User: The target is the chemotaxis protein CheW from Clostridium, possibly just one domain of it.

Target sequence: MDKIENKILIFRLGEDRYSTNISEIERILEYTETVHIPDAPNFVEGVINYEGHVIPVLNLCKKFNLDCCNKDCKDFKIIVVKRENRKFGVIVNNVYEVSSVSDEMVEMVPSITLSEKNNYIKGLVKIDGKIIILLDMERLLSKEESDQIF

Starting binder sequence: GRYEKIVRETLKKFNLSEEKVKKIVEKFEEAMKEYGELPPEKQERIIIRIAVALFHPEIIRKLNQ

Backbone model:
Amino acid sequence: MDKIENKILIFRLGEDRYSTNISEIERILEYTETVHIPDAPNFVEGVINYEGHVIPVLNLCKKFNLDCCNKDCKDFKIIVVKRENRKFGVIVNNVYEVSSVSDEMVEMVPSITLSEKNNYIKGLVKIDGKIIILLDMERLLSKEESDQIF
Amino acid sequence: GRYEKIVRETLKKFNLSEEKVKKIVEKFEEAMKEYGELPPEKQERIIIRIAVALFHPEIIRKLNQ
Repeated sequence: MDKIENKILIFRLGEDRYSTNISEIERILEYTETVHIPDAPNFVEGVINYEGHVIPVLNLCKKFNLDCCNKDCKDFKIIVVKRENRKFGVIVNNVYEVSSVSDEMVEMVPSITLSEKNNYIKGLVKIDGKIIILLDMERLLSKEESDQIF
Repeated sequence: GRYEKIVRETLKKFNLSEEKVKKIVEKFEEAMKEYGELPPEKQERIIIRIAVALFHPEIIRKLNQ
């Protein structure tokens, strides 16, 4: 447990790199085709069967308004987000690696500057001369979005 | 306002629209009410974090150039 809390998973959405604390991840799945849900927000690709349960799968490229079109879906992964209830998956273009991070490498975004529209941005991580966003995966869905989907 | 100069100086290299700059100024002014007096270098870092929070990935791409 203690060894995991300073580790991040780095992944790609289109050409942009993002990250999240590995403790927020329950599982990484190979991509599988989703089943469409009517009346869901546009960033919901559909649902999958995950360990006998139906969970929604989000397309973060659509949620973040990124131009991430890829023709070959077999390189996609689905990150299952660790939650008490209302679990969901997230489609990413590629999972690169797990990296260890120290406190000096991380700069948190001040909470006073966040709203429900951007509270999923936890901070910034500086690795190998590059800056990447650290996401709070649990906050990817607002309360309103979660109620609409679940 | 009193913080507009440092926000604009900090964001100069990002070539952001006037609308985006004004929004960042607004949020920085709110943050400074809570933080009080800070050295300029700490102010600059907070300005960048606000810009990322509002306008990723545009800001991140420019930071990594």

Reply: Every structure and every effect on binding described here is predicted by computer, not measured.

User: The first step swaps A to R at position 53 of the binder. Is that variant a stronger binder?

Reply: No, it is predicted to bind about as well, so the starting design remains the template. A53, in the binder's third helix, rests against the target's V109 and makes a backbone hydrogen bond to N118. Arginine keeps both and adds hydrogen bonds to the target backbone at V109, P110, N118 and I121. The cost of immobilizing and dehydrating a long, charged side chain may cancel that gain.

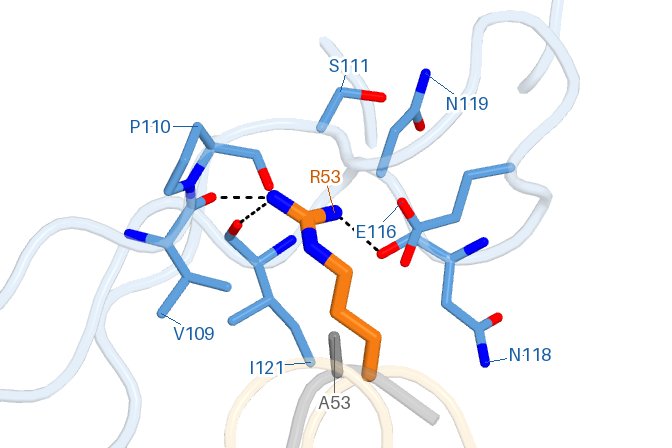
A to R at position 53, with the old side chain in gray, the new one in orange and target residues, including V109, P110, N118 and I121, in blue. In every panel, a dashed line is a polar contact in that particular model; only those that persist from model to model count as bonds in the text.

User: Were the binder to carry A to L at position 31, how would it fare?

Reply: Likely on par with the template, which stays. A31, in the second helix, only grazes the target's I112 and T113. Leucine reaches P110 and I112, a reasonable hydrophobic match, but the added contact brings no predicted advantage.

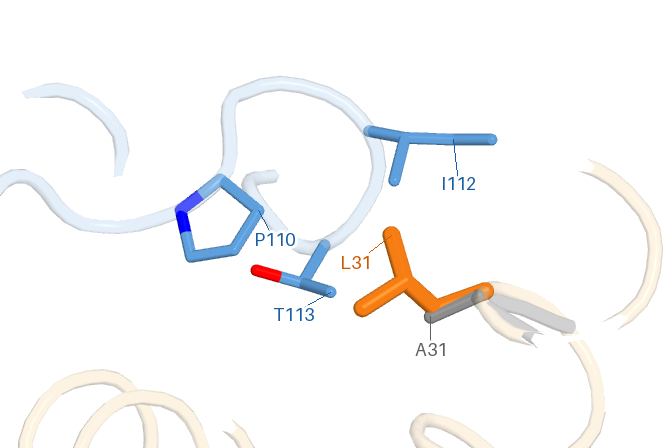
A to L at position 31, beside the target's P110, I112 and T113.

User: True or false: swapping R to Q at position 45 would outperform the template.

Reply: False, the two are predicted to tie, and R45 stays. This third-helix arginine forms a salt bridge with the target's E107, while glutamine finds no lasting partner. The bridge seems dispensable, perhaps because the binder's R49 also pairs with E107.

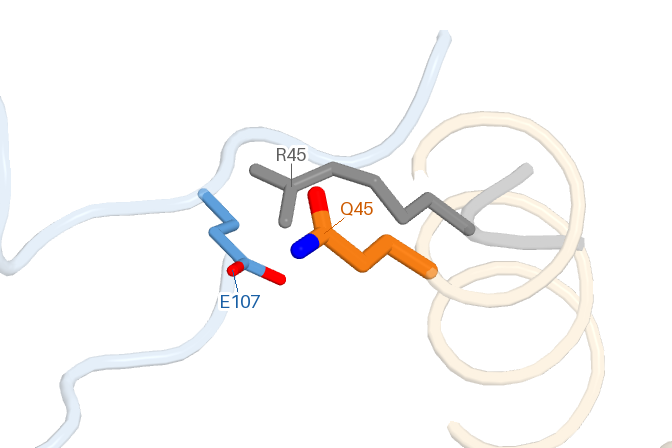
R to Q at position 45, near the target's E107.

User: Would you keep or drop V to W at position 52?

Reply: Drop it; predicted binding suffers. V52, in the third helix, nestles against L124 and I133 on the target's strands. With tryptophan, the binder can no longer be placed reliably. The large ring probably has no room on a patch that suits valine.

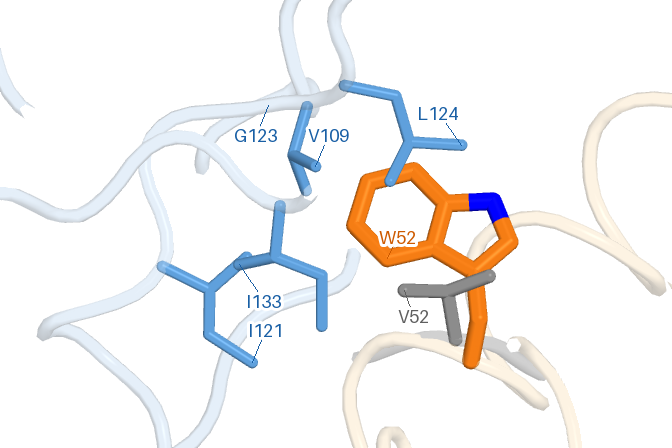
V to W at position 52, facing the target's L124, I133 and their neighbors.

User: Does I to Q at position 50 make a stronger binder?

Reply: No, predicted binding is about the same, so I50 stays. Both side chains lean from the third helix onto the target's T113, which suggests this contact need not be strictly hydrophobic. Elsewhere, the binder's Y35 picks up the target's I112, and R45 loses its bridge to E107.

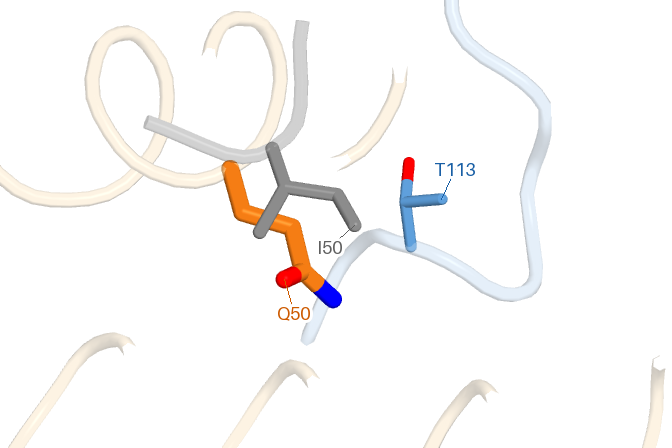
I to Q at position 50, next to the target's T113.

User: How would the binder fare with Y to F at position 35?

Reply: Likely level with the template, which is unchanged. Either ring, projecting from the second helix, lies against the target's P110. Aromatic rings pair well with proline, and the tyrosine hydroxyl appears to add little.

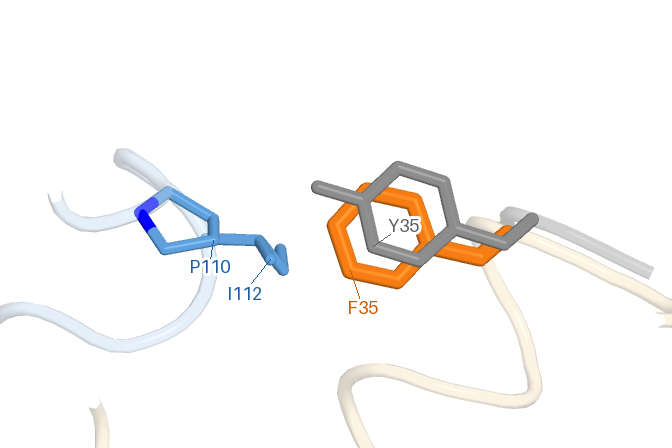
Y to F at position 35, by the target's P110 and I112.

User: True or false: P to K at position 57 would beat the template.

Reply: True, it is predicted to bind better, and it becomes the template. P57, in the third helix, contacts the target's D16 and L66, whereas lysine only brushes F64, N65 and L66. The new contacts arise on the second helix: the binder's K23 and K27 form salt bridges with the target's E116, and E30 meets I112. The binder's E34 leaves I112, and A53 loses its hydrogen bond to N118. Removing a proline may relax the helix and let the binder settle differently.

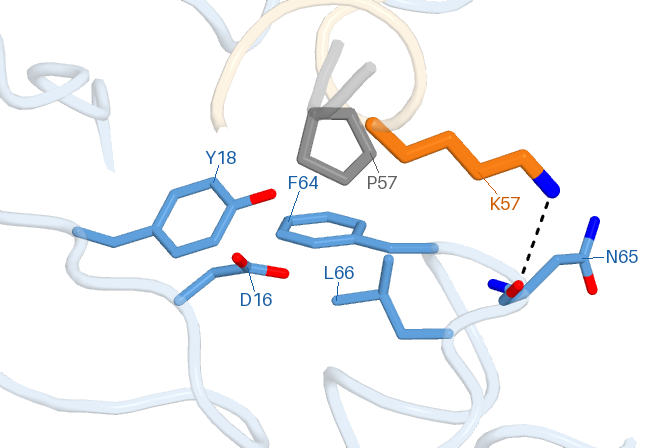
P to K at position 57, near the target's D16, F64, N65 and L66.

User: Keep or drop K to L at position 57?

Reply: Drop it; predicted binding falls sharply. Lysine's light touch on the target's F64, N65 and L66 gives way to a complex with no dependable arrangement. Leucine also favors helices, so proline removal alone is unlikely to explain the previous gain. Lysine's charge or flexibility may matter too.

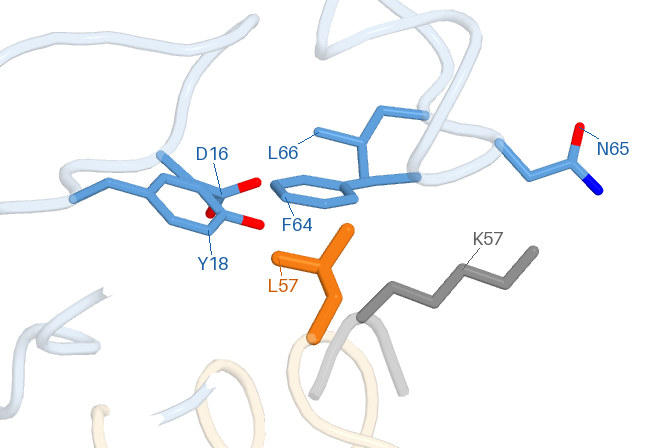
K to L at position 57, near the target's F64, N65 and L66.

User: The next step combines I to Y at position 50, V to I at position 52 and A to N at position 53. Is that a stronger binder?

Reply: No, it is predicted to be far weaker and is set aside. In the template, these third-helix residues cover a largely hydrophobic stretch of the target: I50 meets P110 and T113, V52 meets L124 and I133, and A53 meets V109 and T113. The variant has no convincing docking position. All three side chains grow, so crowding is plausible, but no single swap can be blamed.

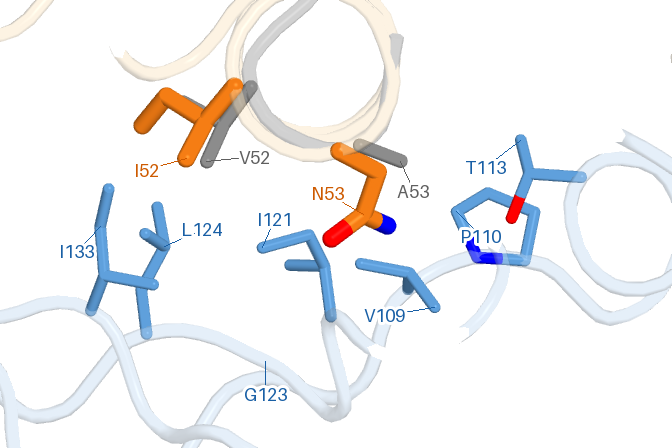
A to N at position 53 and V to I at position 52, laid onto the earlier design's pose near the target's V109, T113, L124 and I133.

User: How would the binder fare with T to K at position 10, Y to L at position 35 and R to K at position 61?

Reply: Likely worse than the template, so none is retained. Position 10, in the first helix, makes no consistent target contact with either residue. L35 gives up tyrosine's faint touch on the target's P110. K61, in the third helix, preserves the salt bridge to the target's D16 but lacks arginine's close packing there. These small losses may add up, though their shares are unknown.

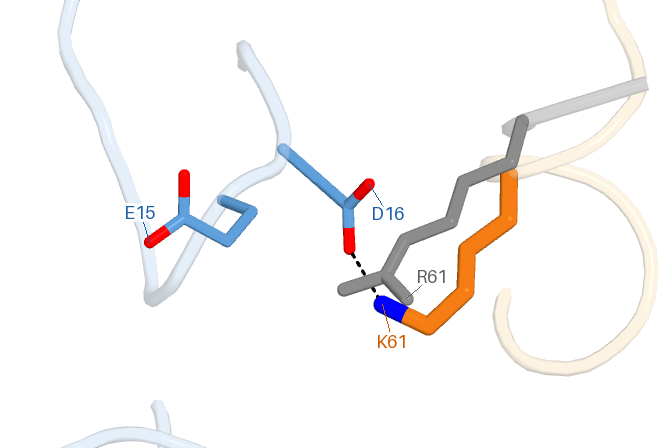
R to K at position 61, beside the target's E15 and D16.

User: True or false: V to I at position 25 would outperform the template.

Reply: False, a tie is predicted, and V25 stays. Neither side chain at this second-helix position engages the target, so the extra methyl group has little to offer the interface.

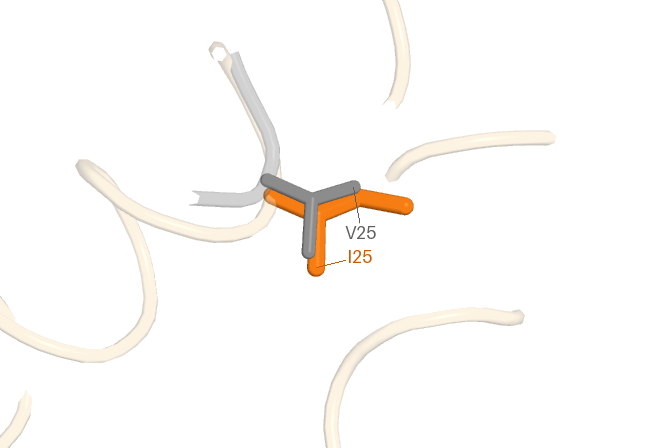
V to I at position 25, with no target residue close enough to be drawn.

User: Would you keep or drop R to V at position 49?

Reply: Keep it; predicted binding improves greatly, making this the new template. R49, in the third helix, has a salt bridge to the target's E107 and a hydrogen bond to the M108 backbone. Valine trades those for close contact with E107, M108, V109, G123 and L124. A compact, nonpolar side chain probably fits this surface more snugly.

Meanwhile the binder's K42 comes against E107, and A31 and Y35 settle on the target's P110. The bridges from K23 and K27 to E116 disappear, as does the contact between I50 and T113, so those are evidently not essential.

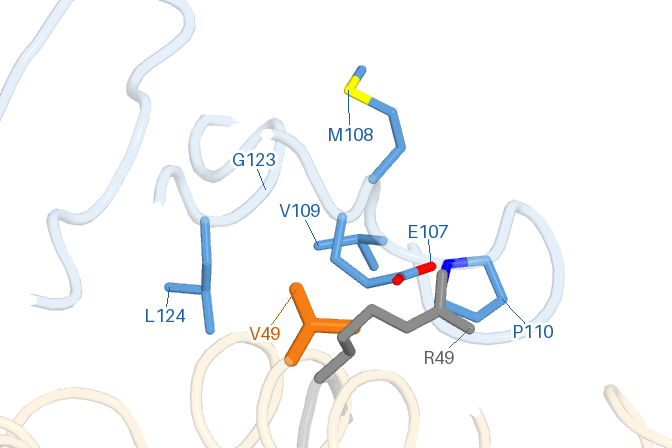
R to V at position 49, among the target's E107, M108, V109, G123 and L124.

User: Do T to E at position 10, A to V at position 31 and K to R at position 42 together make a stronger binder?

Reply: Yes, it is predicted to be stronger, and all three enter the template. E10, like threonine, stays off the target. V31 adds the target's I112 to alanine's contact with P110, and R42, in the third helix, maintains lysine's salt bridge with E107.

Elsewhere, the binder's I48 reaches the target's L124, and H56 moves its hydrogen bond from Y18 to Y120, while V49 lets go of M108 and I50 of P110. Better hydrophobic coverage may help, but the credit belongs to the combination, especially as leucine at 31 made no difference earlier.

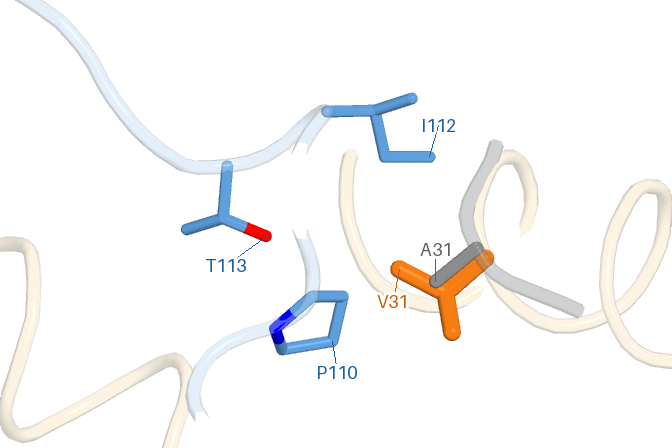
A to V at position 31, beside the target's P110, I112 and T113.

User: Were the binder to carry K to Y at position 57, how would it fare?

Reply: Likely far worse than the template, so K57 stays. Lysine now lies against the target's F64, but tyrosine ends up at N118, and the binder's H56 gains contact with Y18. That change of partners suggests a shifted binder. Together with the leucine result, it implies that bulky hydrophobic groups suit this site poorly.

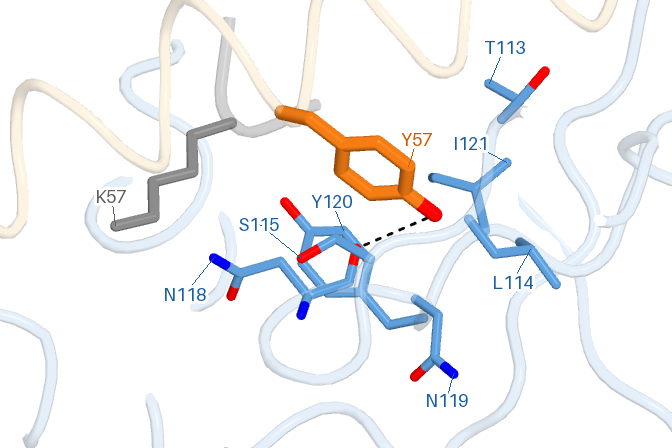
K to Y at position 57, with the old binder laid onto the new pose near the target's N118, N119 and Y120.

User: True or false: combining E to W at position 34, I to Y at position 46 and I to L at position 50 would beat the template.

Reply: False, it is predicted to underperform badly and is dropped. W34, in the second helix, loses glutamate's slight touch on the target's I112. In the third helix, Y46 keeps E107 and L50 keeps T113, and both add P110.

The binder's L54 gains a backbone hydrogen bond to the target's N118, and H56 meets Y18. However, K27 loses its hydrogen bond to the I112 backbone, R45 loosens from E107 and V49 leaves G123. The added bulk may lever the binder out of its seat, though the swaps cannot be separated.

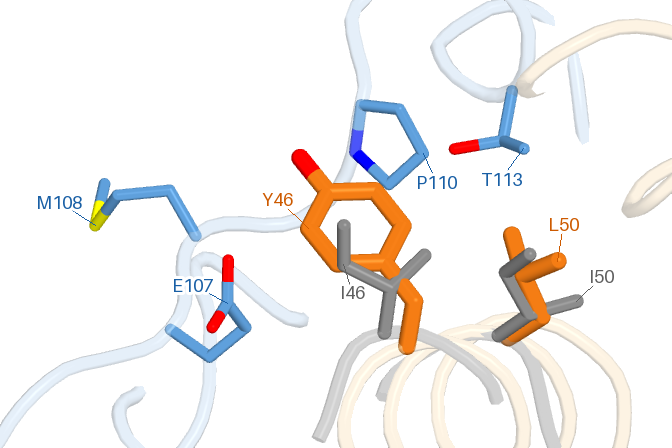
I to Y at position 46 and I to L at position 50, near the target's E107, P110 and T113.

User: Keep or drop R to K at position 42, H to A at position 56 and R to D at position 61?

Reply: Drop them; predicted binding suffers heavily. K42 still bridges to the target's E107. H56, in the third helix, sits among the target's F64, Y120, I121 and I133 and hydrogen bonds to Y120, whereas alanine scarcely reaches I121. D61 replaces a salt bridge with a negative charge beside the target's D16, and the binder's K57 loses F64. The emptied pocket and the repulsion are both plausible causes.

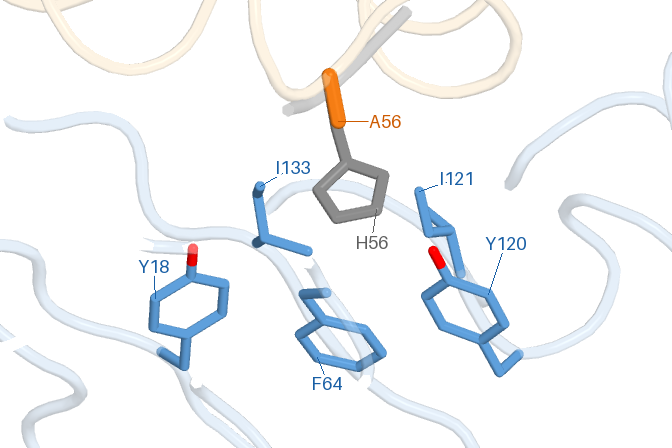
H to A at position 56, among the target's Y18, F64, Y120, I121 and I133.

User: Is the binder stronger with R to N at position 61?

Reply: No, it is expected to bind about as well, and R61 stays. Asparagine gives up the salt bridge and only skims the target's D16, while the binder's V49 regains M108 and H56 hydrogen bonds to Y18. Losing this bridge is therefore unlikely to explain the previous step by itself.

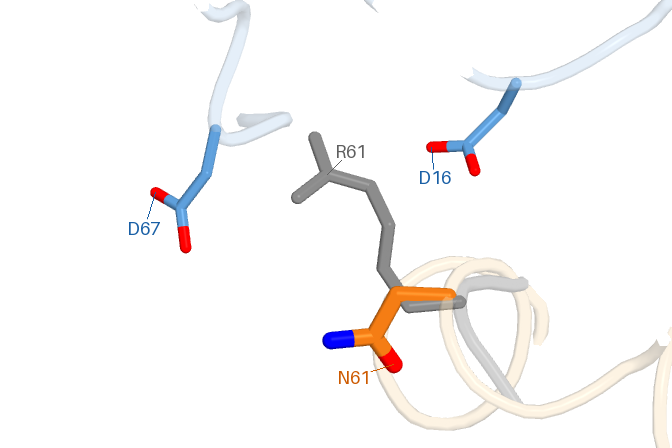
R to N at position 61, near the target's D16 and D67.

User: How would the binder fare with I to Y at position 50 alone?

Reply: Likely much worse than the template, so I50 stays. Tyrosine adds the target's P110 to isoleucine's contact with T113. Yet the binder's K27 loses its hydrogen bond to the I112 backbone, L54 leaves T113 and H56 leaves I133. Since flexible glutamine was tolerated earlier, the rigid ring probably acts as a wedge. It may have harmed the earlier combination containing it too.

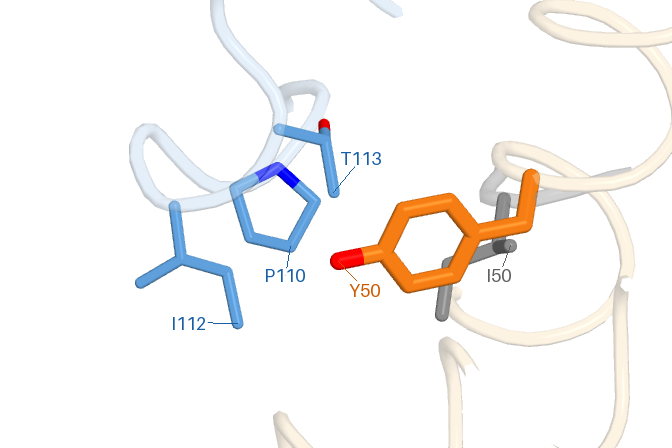
I to Y at position 50, against the target's P110, I112 and T113.

User: True or false: E to S at position 30 would outperform the template.

Reply: False, the predictions put them level, and E30 stays. Both residues merely graze the target's I112 from the second helix. The binder's K27 again loses its hydrogen bond and L54 its contact with T113, so those losses alone probably do not account for tyrosine's effect at position 50.

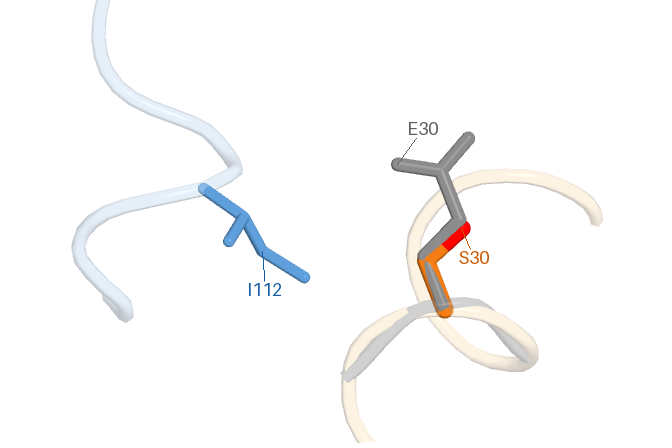
E to S at position 30, near the target's I112.

User: Which design comes out best overall?

Reply: The current template, which has a confidently modelled interface and is predicted to bind far better than the starting design. It carries T to E at position 10, A to V at position 31, K to R at position 42, R to V at position 49 and P to K at position 57.

Final sequence: GRYEKIVREELKKFNLSEEKVKKIVEKFEEVMKEYGELPPERQERIIIVIAVALFHKEIIRKLNQ

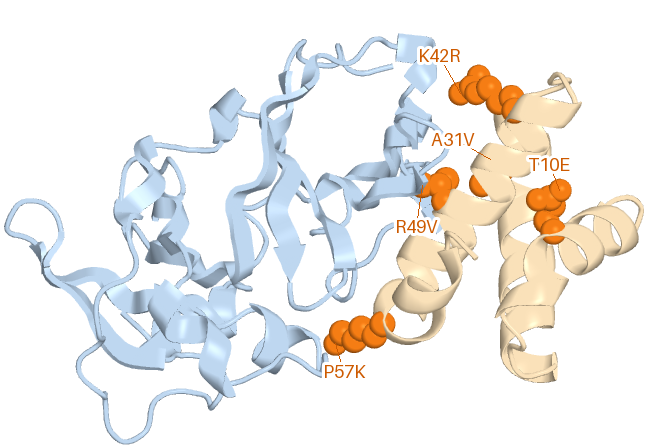
The whole final complex, with the target in pale blue, the binder in pale orange and side chains that differ from the start as orange spheres.

User: What does this target want from a binder?

Reply: The predictions favor a closely fitting third helix with compact hydrophobic residues at its center. The binder's I48, V49, V52 and A53 cover the target's V109, G123, L124 and I133, with valine at 49 the clearest single gain. H56 fills the site formed by the target's F64, Y120, I121 and I133, and lysine is the best residue tried at 57. The binder's I60, L63 and N64 extend the interface toward the target's I131 and I133.

Alongside, the binder's V31 and an aromatic ring at 35 cover the target's P110 and I112, while I50 and L54 meet T113. Positive residues at 42, 45 and 61 complement the target's E107 and D16, although the bridges from 45 and 61 can each be lost without a predicted penalty.

The predictions argue against large rings at 50, 52 and 57, and against leucine at 57. Shrinking H56 or placing an acid at 61 also looks risky, though those were tried only in combination. Overall, a snug fit appears to count for more than extra contacts or hydrogen bonds.